User: What is the starting design, and how does it sit on its target?

Reply: It is an antibody Fv against succinate dehydrogenase assembly factor 2 from Methylicorpusculum.

Target: MANISQLRWQCRRGTLELDLMLMRYLEACYECASPDEQAWFVELLTLQDNVLMPLLMGEQQAETENLRFIVEKIRSVPPSQSVSP

Starting design: VH: DVQLQESGPSLVKPSQTLSLTCSVTGDSVSNLDLSWIRKFPGNRLEYMGFVDDSDFRGYNPSLKSRISITRDTSKNQYYLDLNSVTTEDTATYYCANKQYDYWGQGTLVTVSA VL: DIVLTQSPATLSVTPGNSVSLSCRASQSVELLLHWYQQKSHESPRLLIKYASQRMSGIPSRFSGSGSGTDFTLSINSVETEDFGMYFCQQIWGDPETFGGGTKLEIK

Folding the sequences together gives this model.
Amino acid sequence: MANISQLRWQCRRGTLELDLMLMRYLEACYECASPDEQAWFVELLTLQDNVLMPLLMGEQQAETENLRFIVEKIRSVPPSQSVSP
Amino acid sequence: DVQLQESGPSLVKPSQTLSLTCSVTGDSVSNLDLSWIRKFPGNRLEYMGFVDDSDFRGYNPSLKSRISITRDTSKNQYYLDLNSVTTEDTATYYCANKQYDYWGQGTLVTVSA
Amino acid sequence: DIVLTQSPATLSVTPGNSVSLSCRASQSVELLLHWYQQKSHESPRLLIKYASQRMSGIPSRFSGSGSGTDFTLSINSVETEDFGMYFCQQIWGDPETFGGGTKLEIK
Repeated sequence: MANISQLRWQCRRGTLELDLMLMRYLEACYECASPDEQAWFVELLTLQDNVLMPLLMGEQQAETENLRFIVEKIRSVPPSQSVSP
Repeated sequence: DVQLQESGPSLVKPSQTLSLTCSVTGDSVSNLDLSWIRKFPGNRLEYMGFVDDSDFRGYNPSLKSRISITRDTSKNQYYLDLNSVTTEDTATYYCANKQYDYWGQGTLVTVSA
Repeated sequence: DIVLTQSPATLSVTPGNSVSLSCRASQSVELLLHWYQQKSHESPRLLIKYASQRMSGIPSRFSGSGSGTDFTLSINSVETEDFGMYFCQQIWGDPETFGGGTKLEIK
């Protein structure tokens, strides 16, 4: 069983942009995602901020298809006020 | 750099509350996310719980009826209270940040009548 | 709880030789596995985070690998300062758990 508290903690990078993007994905998408997508998100969270920031800002593409998929998913989440059921 | 130090009584009687303090010093280290871990005789480590910088708390389910982790941000102190202790709570108690790259030195607490 | 089984319990090695320490999880923990060294009367020292990311200041002879359920800590050319206890920790599940440890000792 996933430790949501640990994942929430890992989303908090100390940079406003990263924190907002990662947290809104976690809150809106993670628990309903497939096991594969969940694993890709967890892998993304192990990256350092200097790698992660350009990926989430769209300035670089991830090196693997799996990370590209999850980055695209995270970037597509609308701002937090419009999370749908 | 960040330094963590546990303090509190080294001897507690059964049925009492074990109360420990983790004091944090160093650079700009207010608002750490802080975990408590204990090491039993025989080298078994157990995660006890944490408190984050928004006062969210997560406790090991095996302890959640007896444990309380709190903090005082004005003092950079974090507290562990463990109620109704038995001799099985004898252990070395550590505080660590949630990244686990800073640990206190540990404090041995013996629970004995 | 997710059980981490470390093997062997004790590993005797002559300095200069290489060793591998195993940590096996009872269910997948993805990459959320840390490795620690703990010497007598000291606090745990984080060596490797997230299965394979060596911490700053840790010698390059230490490396980690694995994902899911099977993890390995490798020490190439063991030095005398490396003897002590080694623990794995998973931070995927609730609660987080530690392995029972491997004692690395001089042969």

Numbering runs sequentially along each chain, and binder residues are labelled heavy or light. All structures and binding effects here come from computation, not measurement.

Heavy Asp33 hydrogen-bonds to target Trp9, heavy Lys98 and Gln99 pack against that ring, and heavy Asp52 forms a salt bridge with target Arg12. Light Glu30, Leu32 and Trp92 gather around target Val42, with light Leu31 on target Glu43. Light Tyr50 hydrogen-bonds to target Gln10 and rests on target Thr46, whose backbone bonds to light Gln53. This design is the first template, the best so far against which each round is compared.

User: Which direction does binding move with heavy Phe56→Tyr and Lys98→Phe?

Reply: Downward, by prediction. Heavy Phe56 has no steady contact, while heavy Lys98 in CDR-H3 lies against target Trp9. A phenyl ring could suit that neighbour, but the variant has no reliable pose, so the contacts leave the drop unexplained.

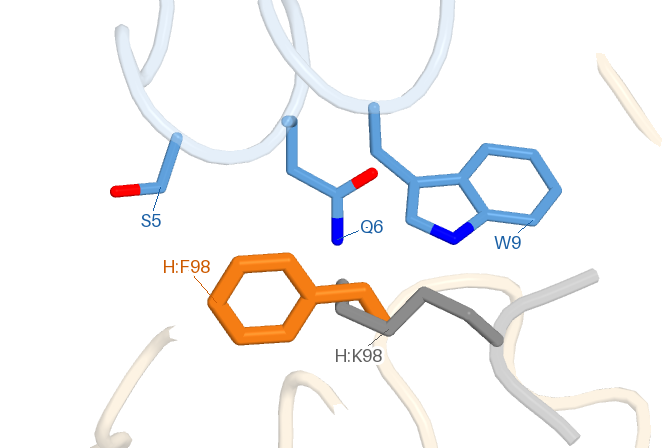
Heavy Lys98→Phe near target Ser5, Gln6 and Trp9, with the old side chain gray, the new one orange and target residues blue. The close-ups each come from a single predicted structure, whose polar contacts are dashed; the text counts only contacts that most of the models share.

User: In what direction, if any, would heavy Asp52→Ser with light Gln27→Ser, Glu30→Lys and Leu31→Pro move binding?

Reply: Downward, in the prediction, with no dependable pose. Serine lacks the charge that pairs heavy Asp52 with target Arg12. In CDR-L1, light Gln27 only grazes target Met1, but light Glu30 and Leu31 pack on target Val42 and Glu43, and a charge reversal beside a proline may disturb that fit.

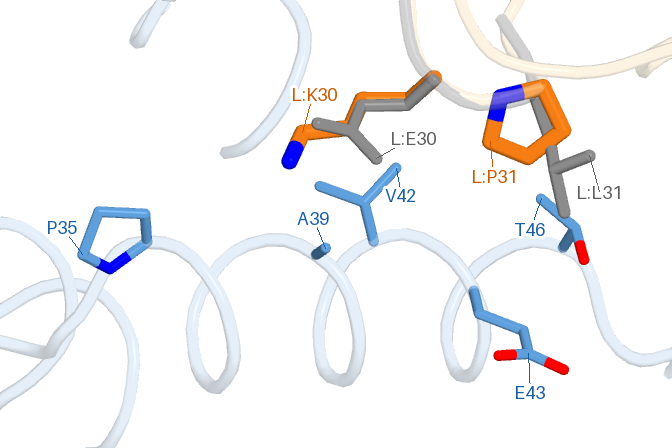
Light Glu30→Lys and Leu31→Pro, overlaid on the template's pose, near target Ala39, Val42 and Glu43.

User: What do heavy Gln99→Val and light Tyr50→Leu, Gln53→Tyr and Trp92→Ile do to the strength of the complex?

Reply: They are predicted to weaken it greatly, and the binder's placement is uncertain. All four original residues touch the target. Leucine cannot reproduce light Tyr50's hydrogen bond to target Gln10, and isoleucine offers target Ala2 and Val42 less surface than tryptophan, but no single mutation can be blamed.

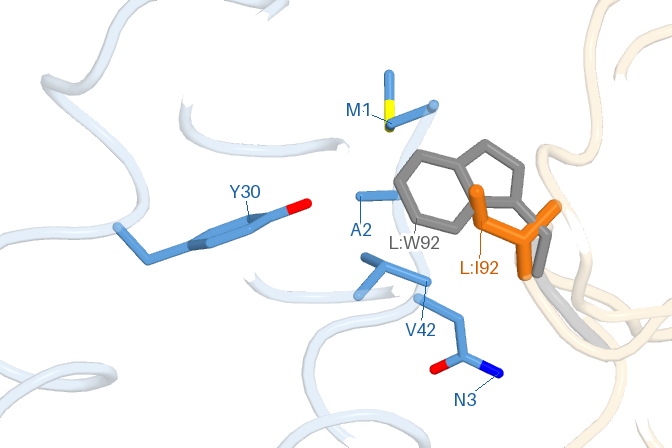
Light Trp92→Ile, overlaid on the template's pose, near target Ala2, Asn3 and Val42.

User: Is the variant with heavy Asp52→Ser and light Leu31→Gly better, worse or the same as the template?

Reply: Worse, as modelled, without a trustworthy pose. The charge facing target Arg12 goes again, and glycine leaves no side chain to lie against target Glu43. Either loss could matter.

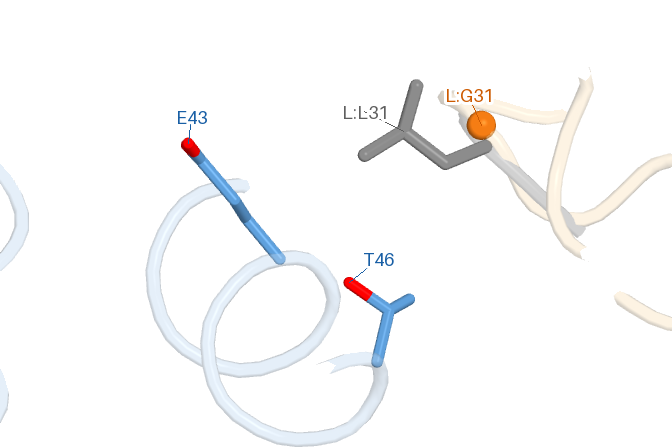
Light Leu31→Gly, overlaid on the template's pose, near target Glu43 and Thr46.

User: Which way does binding go with heavy Asp33→Ser and Asp53→Thr?

Reply: Predicted binding falls, and no clear pose emerges. Heavy Asp33 in CDR-H1 hydrogen-bonds to target Trp9, and heavy Asp53 in CDR-H2 brushes target Arg12. Removing two negative charges near an arginine plausibly costs attraction.

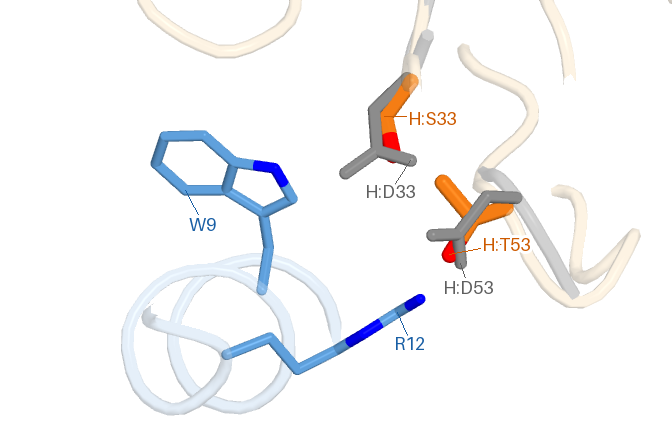
Heavy Asp33→Ser and Asp53→Thr, overlaid on the template's pose, near target Trp9 and Arg12.

User: Would heavy Gln99→His with light Tyr50→Phe, Ile91→Ser and Gly93→Tyr shift binding at all?

Reply: Sharply downward, by prediction, leaving the pose unresolved. Phenylalanine lacks the hydroxyl for bonding to target Gln10, and histidine puts a ring against target Trp9. Light Ile91 and Gly93 in CDR-L3 only skim the target, though changing their size could reshape the loop.

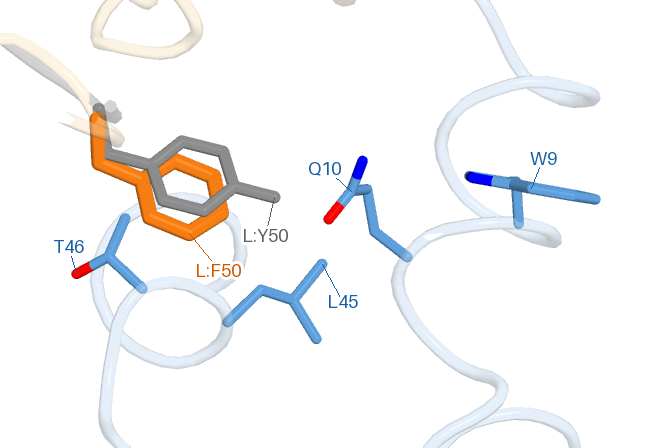
Light Tyr50→Phe near target Trp9, Gln10 and Thr46.

User: What do heavy Phe50→Tyr and light Ile91→Arg, Trp92→Ala and Asp94→Met do to the complex's strength?

Reply: Nothing notable in the prediction, so the template stays. Heavy Tyr50 gains packing on target Trp9, light Arg91 bonds through its backbone to target Gln10, and heavy Lys98 bonds to the backbone of target Trp9 and Arg12. Light Ala92 gives up target Val42 but makes a backbone bond with target Asn3, light Tyr50 loses its bond to target Gln10, and light Met94 stays peripheral. Gains and losses seem to cancel.

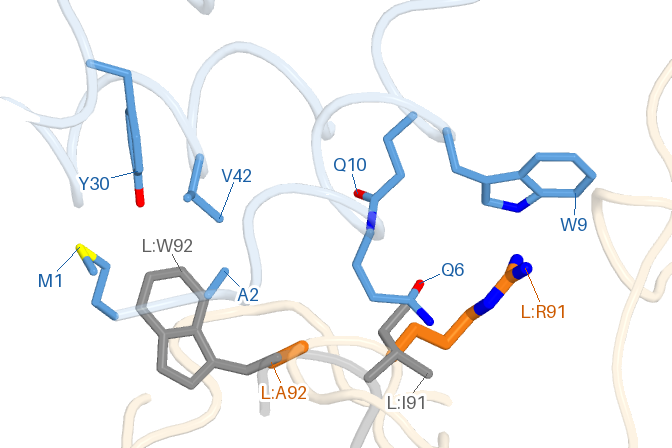
Light Trp92→Ala and Ile91→Arg near target Ala2, Gln10 and Val42.

User: How do heavy Lys98→Met and Gln99→Ile with light Leu31→His and Ile91→Glu compare with the template?

Reply: Far worse, as computed, with no settled pose. Both CDR-H3 residues against target Trp9 change, as does the leucine on target Glu43. Light Glu91 also brings a charge near target Gln6 and Gln10, which might be costly to bury.

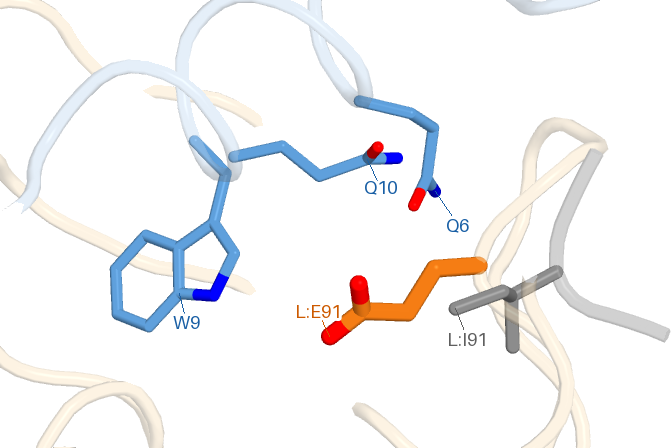
Light Ile91→Glu near target Gln6, Trp9 and Gln10.

User: Which direction does binding move with heavy Ser30→Thr, Asp53→Tyr and Lys98→Phe plus light Gly93→Ala?

Reply: Upward, by prediction, and this becomes the template. Heavy Phe98 packs on target Ser5 as well as Trp9, and its backbone bonds to target Gln6. Heavy Tyr53 lies against target Arg12, whose salt bridge passes from heavy Asp52 to Asp33. Heavy Thr30 makes no steady contact and light Ala93 only slight ones, but light Ile91 and Asp94 gain backbone bonds to target Asn3 and Met1, respectively. Light Glu30 leaves target Val42, and light Tyr50's bond to target Gln10 goes.

Aromatic rings suit tryptophan and arginine, which may explain the gain. Yet heavy Lys98→Phe is also in the unsuccessful first round, so its company matters.

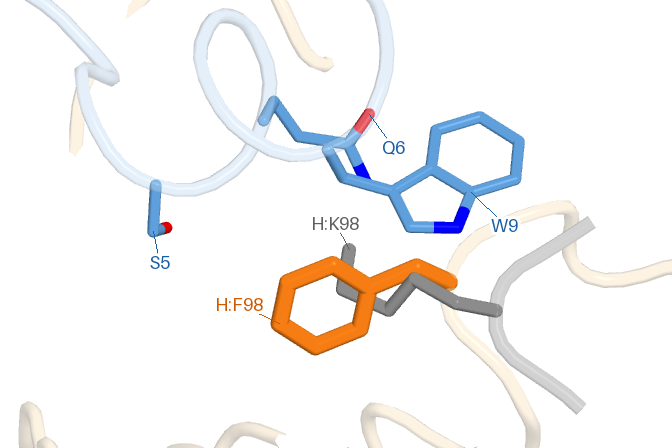
Heavy Lys98→Phe near target Ser5, Gln6 and Trp9.

User: In what direction, if any, would heavy Phe56→Tyr and Gln99→Ala move binding?

Reply: Upward, in the prediction, and both carry forward. Heavy position 56 only grazes target Arg8 with either ring. Heavy Ala99 still packs on target Trp9, while light Tyr50 stops packing on target Gln10. No new contact explains the gain, though a small side chain may fit more easily beside the tryptophan.

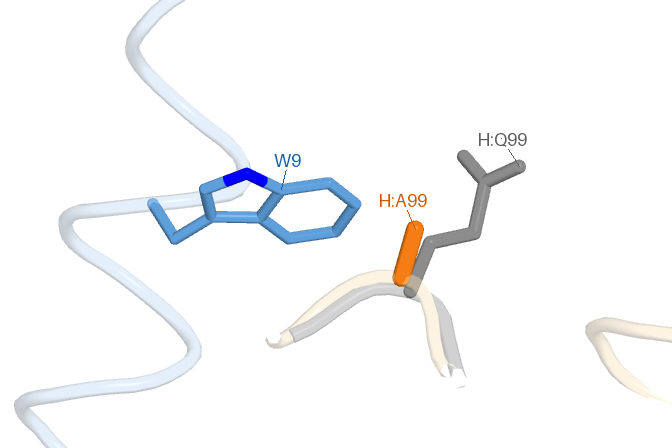
Heavy Gln99→Ala beside target Trp9.

User: What do heavy Phe50→Met and light Glu30→Asp, Tyr50→Phe and Ile91→Leu do to binding strength?

Reply: They weaken it, as modelled. Heavy Met50 keeps target Ser5, and light Leu91 keeps target Asn3 and Gln6. Light Asp30 shifts from target Ala39 to Val42, and light Phe50 adds packing on target Gln10 to that on Thr46. With so much retained, the contacts do not account for the decline.

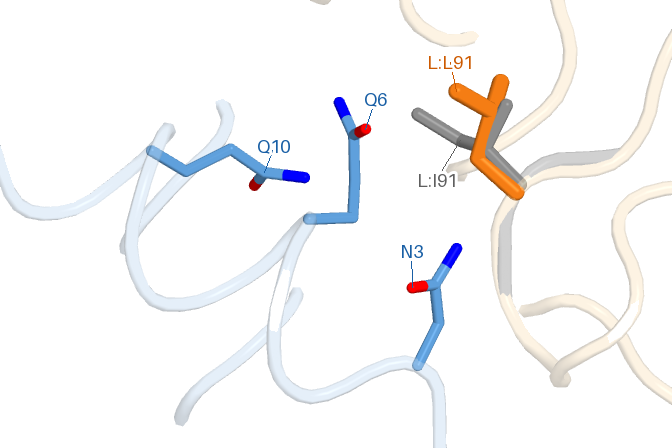
Light Ile91→Leu near target Asn3, Gln6 and Gln10.

User: Is the light Tyr50→Trp and Glu96→Tyr variant better, worse or the same?

Reply: Far worse, by prediction, and it cannot be placed reliably. Tryptophan may be too bulky where light Tyr50 meets target Thr46, and light Tyr96 replaces the carboxylate that hydrogen-bonds to target Asn3.

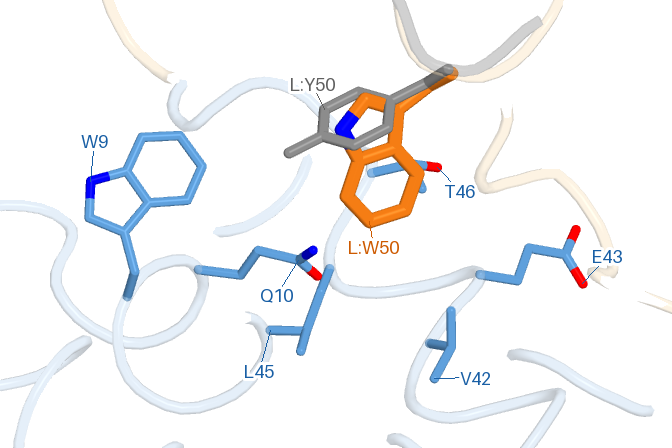
Light Tyr50→Trp, overlaid on the template's pose, near target Trp9, Gln10 and Thr46.

User: Where does binding go with heavy Asp33→Ser and Tyr53→Asn?

Reply: Steeply downward in the prediction, with the pose in doubt. Both original residues hold target Arg12, one by a salt bridge and the other by packing. Small neutral replacements supply neither the charge nor the broad ring, a likely reason for the fall.

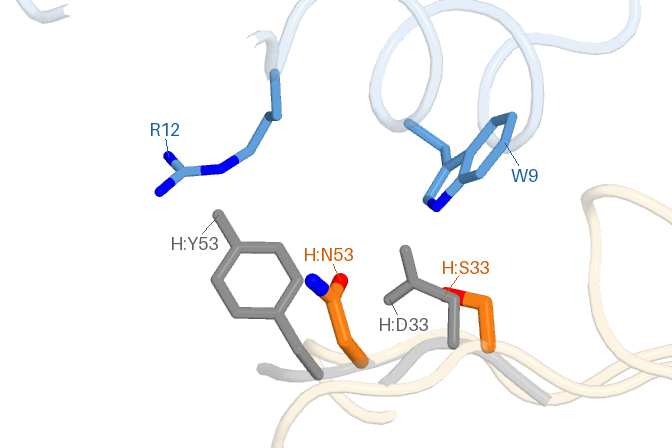
Heavy Asp33→Ser and Tyr53→Asn near target Trp9 and Arg12.

User: Would light Glu30→Tyr, Leu31→Ile, Leu32→Ile and Tyr50→Met move binding either way?

Reply: Far downward, as computed, with no convincing pose. The original residues meet target Ala39, Glu43, Val42 and Thr46, respectively, along one helix face. A bulky tyrosine, two side chains branching near the backbone and a lost ring may together spoil that fit.

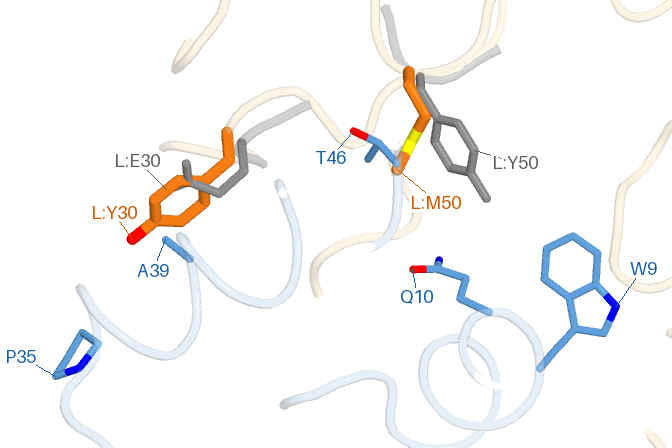
Light Tyr50→Met and Glu30→Tyr, overlaid on the template's pose, near target Gln10, Ala39 and Thr46.

User: What do heavy Asp33→Val and Ala99→Gly with light Gln53→Glu and Asp94→Leu do to the complex?

Reply: They are expected to weaken it greatly, and its arrangement is unclear. Valine cannot form a salt bridge with target Arg12, and glycine removes the methyl against target Trp9. Light Glu53 puts a charge by target Thr46's backbone, while light Leu94 alters a residue touching target Met1 and Asn3. Any of these could contribute.

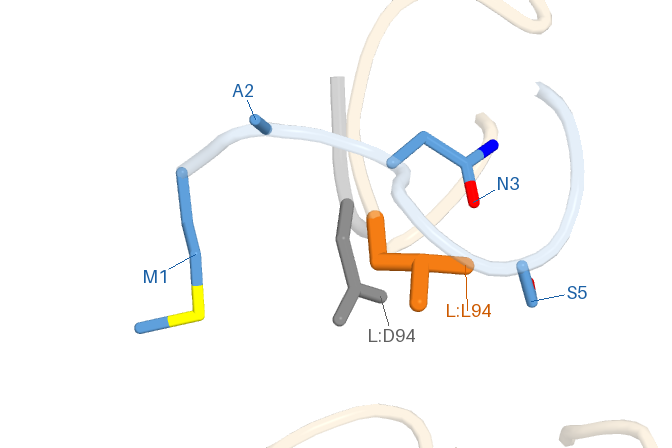
Light Asp94→Leu, overlaid on the template's pose, near target Met1, Ala2 and Asn3.

User: How does the heavy Phe50→Leu and Tyr100→Phe variant compare with the template?

Reply: Far worse, by prediction, and without a firm pose. Heavy Phe50 packs on target Ser5, while heavy Tyr100 only brushes target Gln6. Such modest contacts hardly explain the drop, so these residues may also support the binder's own shape.

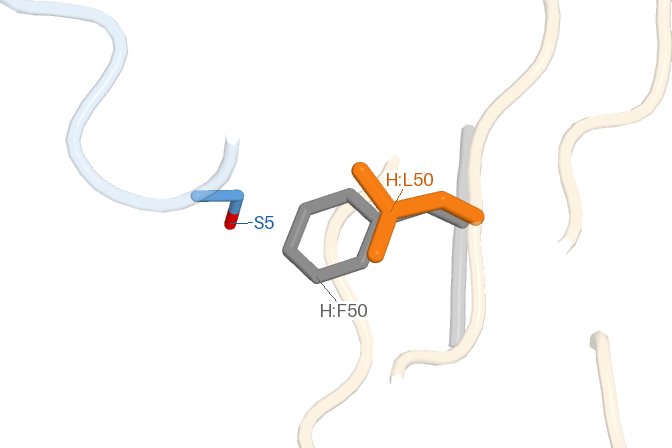
Heavy Phe50→Leu beside target Ser5.

User: Which direction does binding move with light Glu30→Pro and Leu32→Thr?

Reply: Upward, in the prediction, and both are kept. Light Pro30 stays on target Ala39, while light Thr32 has only a glancing contact with target Val42. Light Tyr50 regains its hydrogen bond to target Gln10, light Trp92 adds packing on target Gln38 and heavy Phe98 on target Gln6, though light Asp94 stops packing on target Asn3. A stiffer, slimmer CDR-L1 may let its neighbours settle closer.

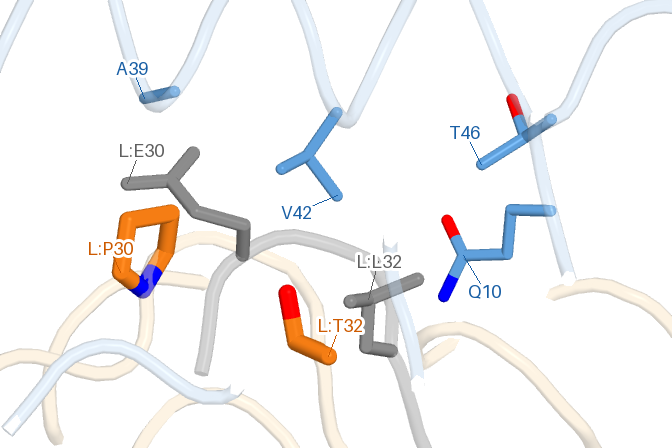
Light Leu32→Thr and Glu30→Pro near target Gln10, Ala39 and Val42.

User: Which design is best overall?

Reply: That one, predicted to bind far better than the start and with a confidently modelled interface. It carries heavy Thr30, Tyr53, Tyr56, Phe98 and Ala99, and light Pro30, Thr32 and Ala93.

Final design: VH: DVQLQESGPSLVKPSQTLSLTCSVTGDSVTNLDLSWIRKFPGNRLEYMGFVDYSDYRGYNPSLKSRISITRDTSKNQYYLDLNSVTTEDTATYYCANFAYDYWGQGTLVTVSA VL: DIVLTQSPATLSVTPGNSVSLSCRASQSVPLTLHWYQQKSHESPRLLIKYASQRMSGIPSRFSGSGSGTDFTLSINSVETEDFGMYFCQQIWADPETFGGGTKLEIK

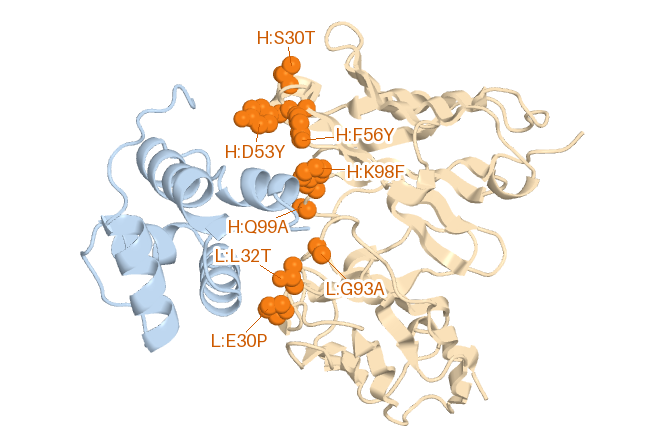
The whole final complex, with the target pale blue, the binder pale orange and side chains that differ from the start as orange spheres.

User: What does this target want from a binder?

Reply: The predictions favor enclosing target Trp9 and Arg12. That means an acid at heavy 33 and a tyrosine at heavy 53 for the arginine, with an aromatic at heavy 98 and a small alanine at heavy 99 against the tryptophan. A ring at heavy 50 rests on target Ser5.

Along the helix from target Gln38 to Thr46, they favor compact residues at light 30 and 32, leucine at light 31, and tyrosine at light 50, which also bonds to target Gln10. Light Trp92 covers target Gln38, Ala39 and Val42, although one variant holds level without it. The target's N-terminus is held by backbone bonds from light Ile91, Trp92 and Asp94, and by light Glu96's bond to target Asn3.

They disfavor removing the charge at heavy 33, replacing light Tyr50 or Leu31, and losing the ring at heavy 50. Every round changes several residues, so these preferences are inferred from combinations.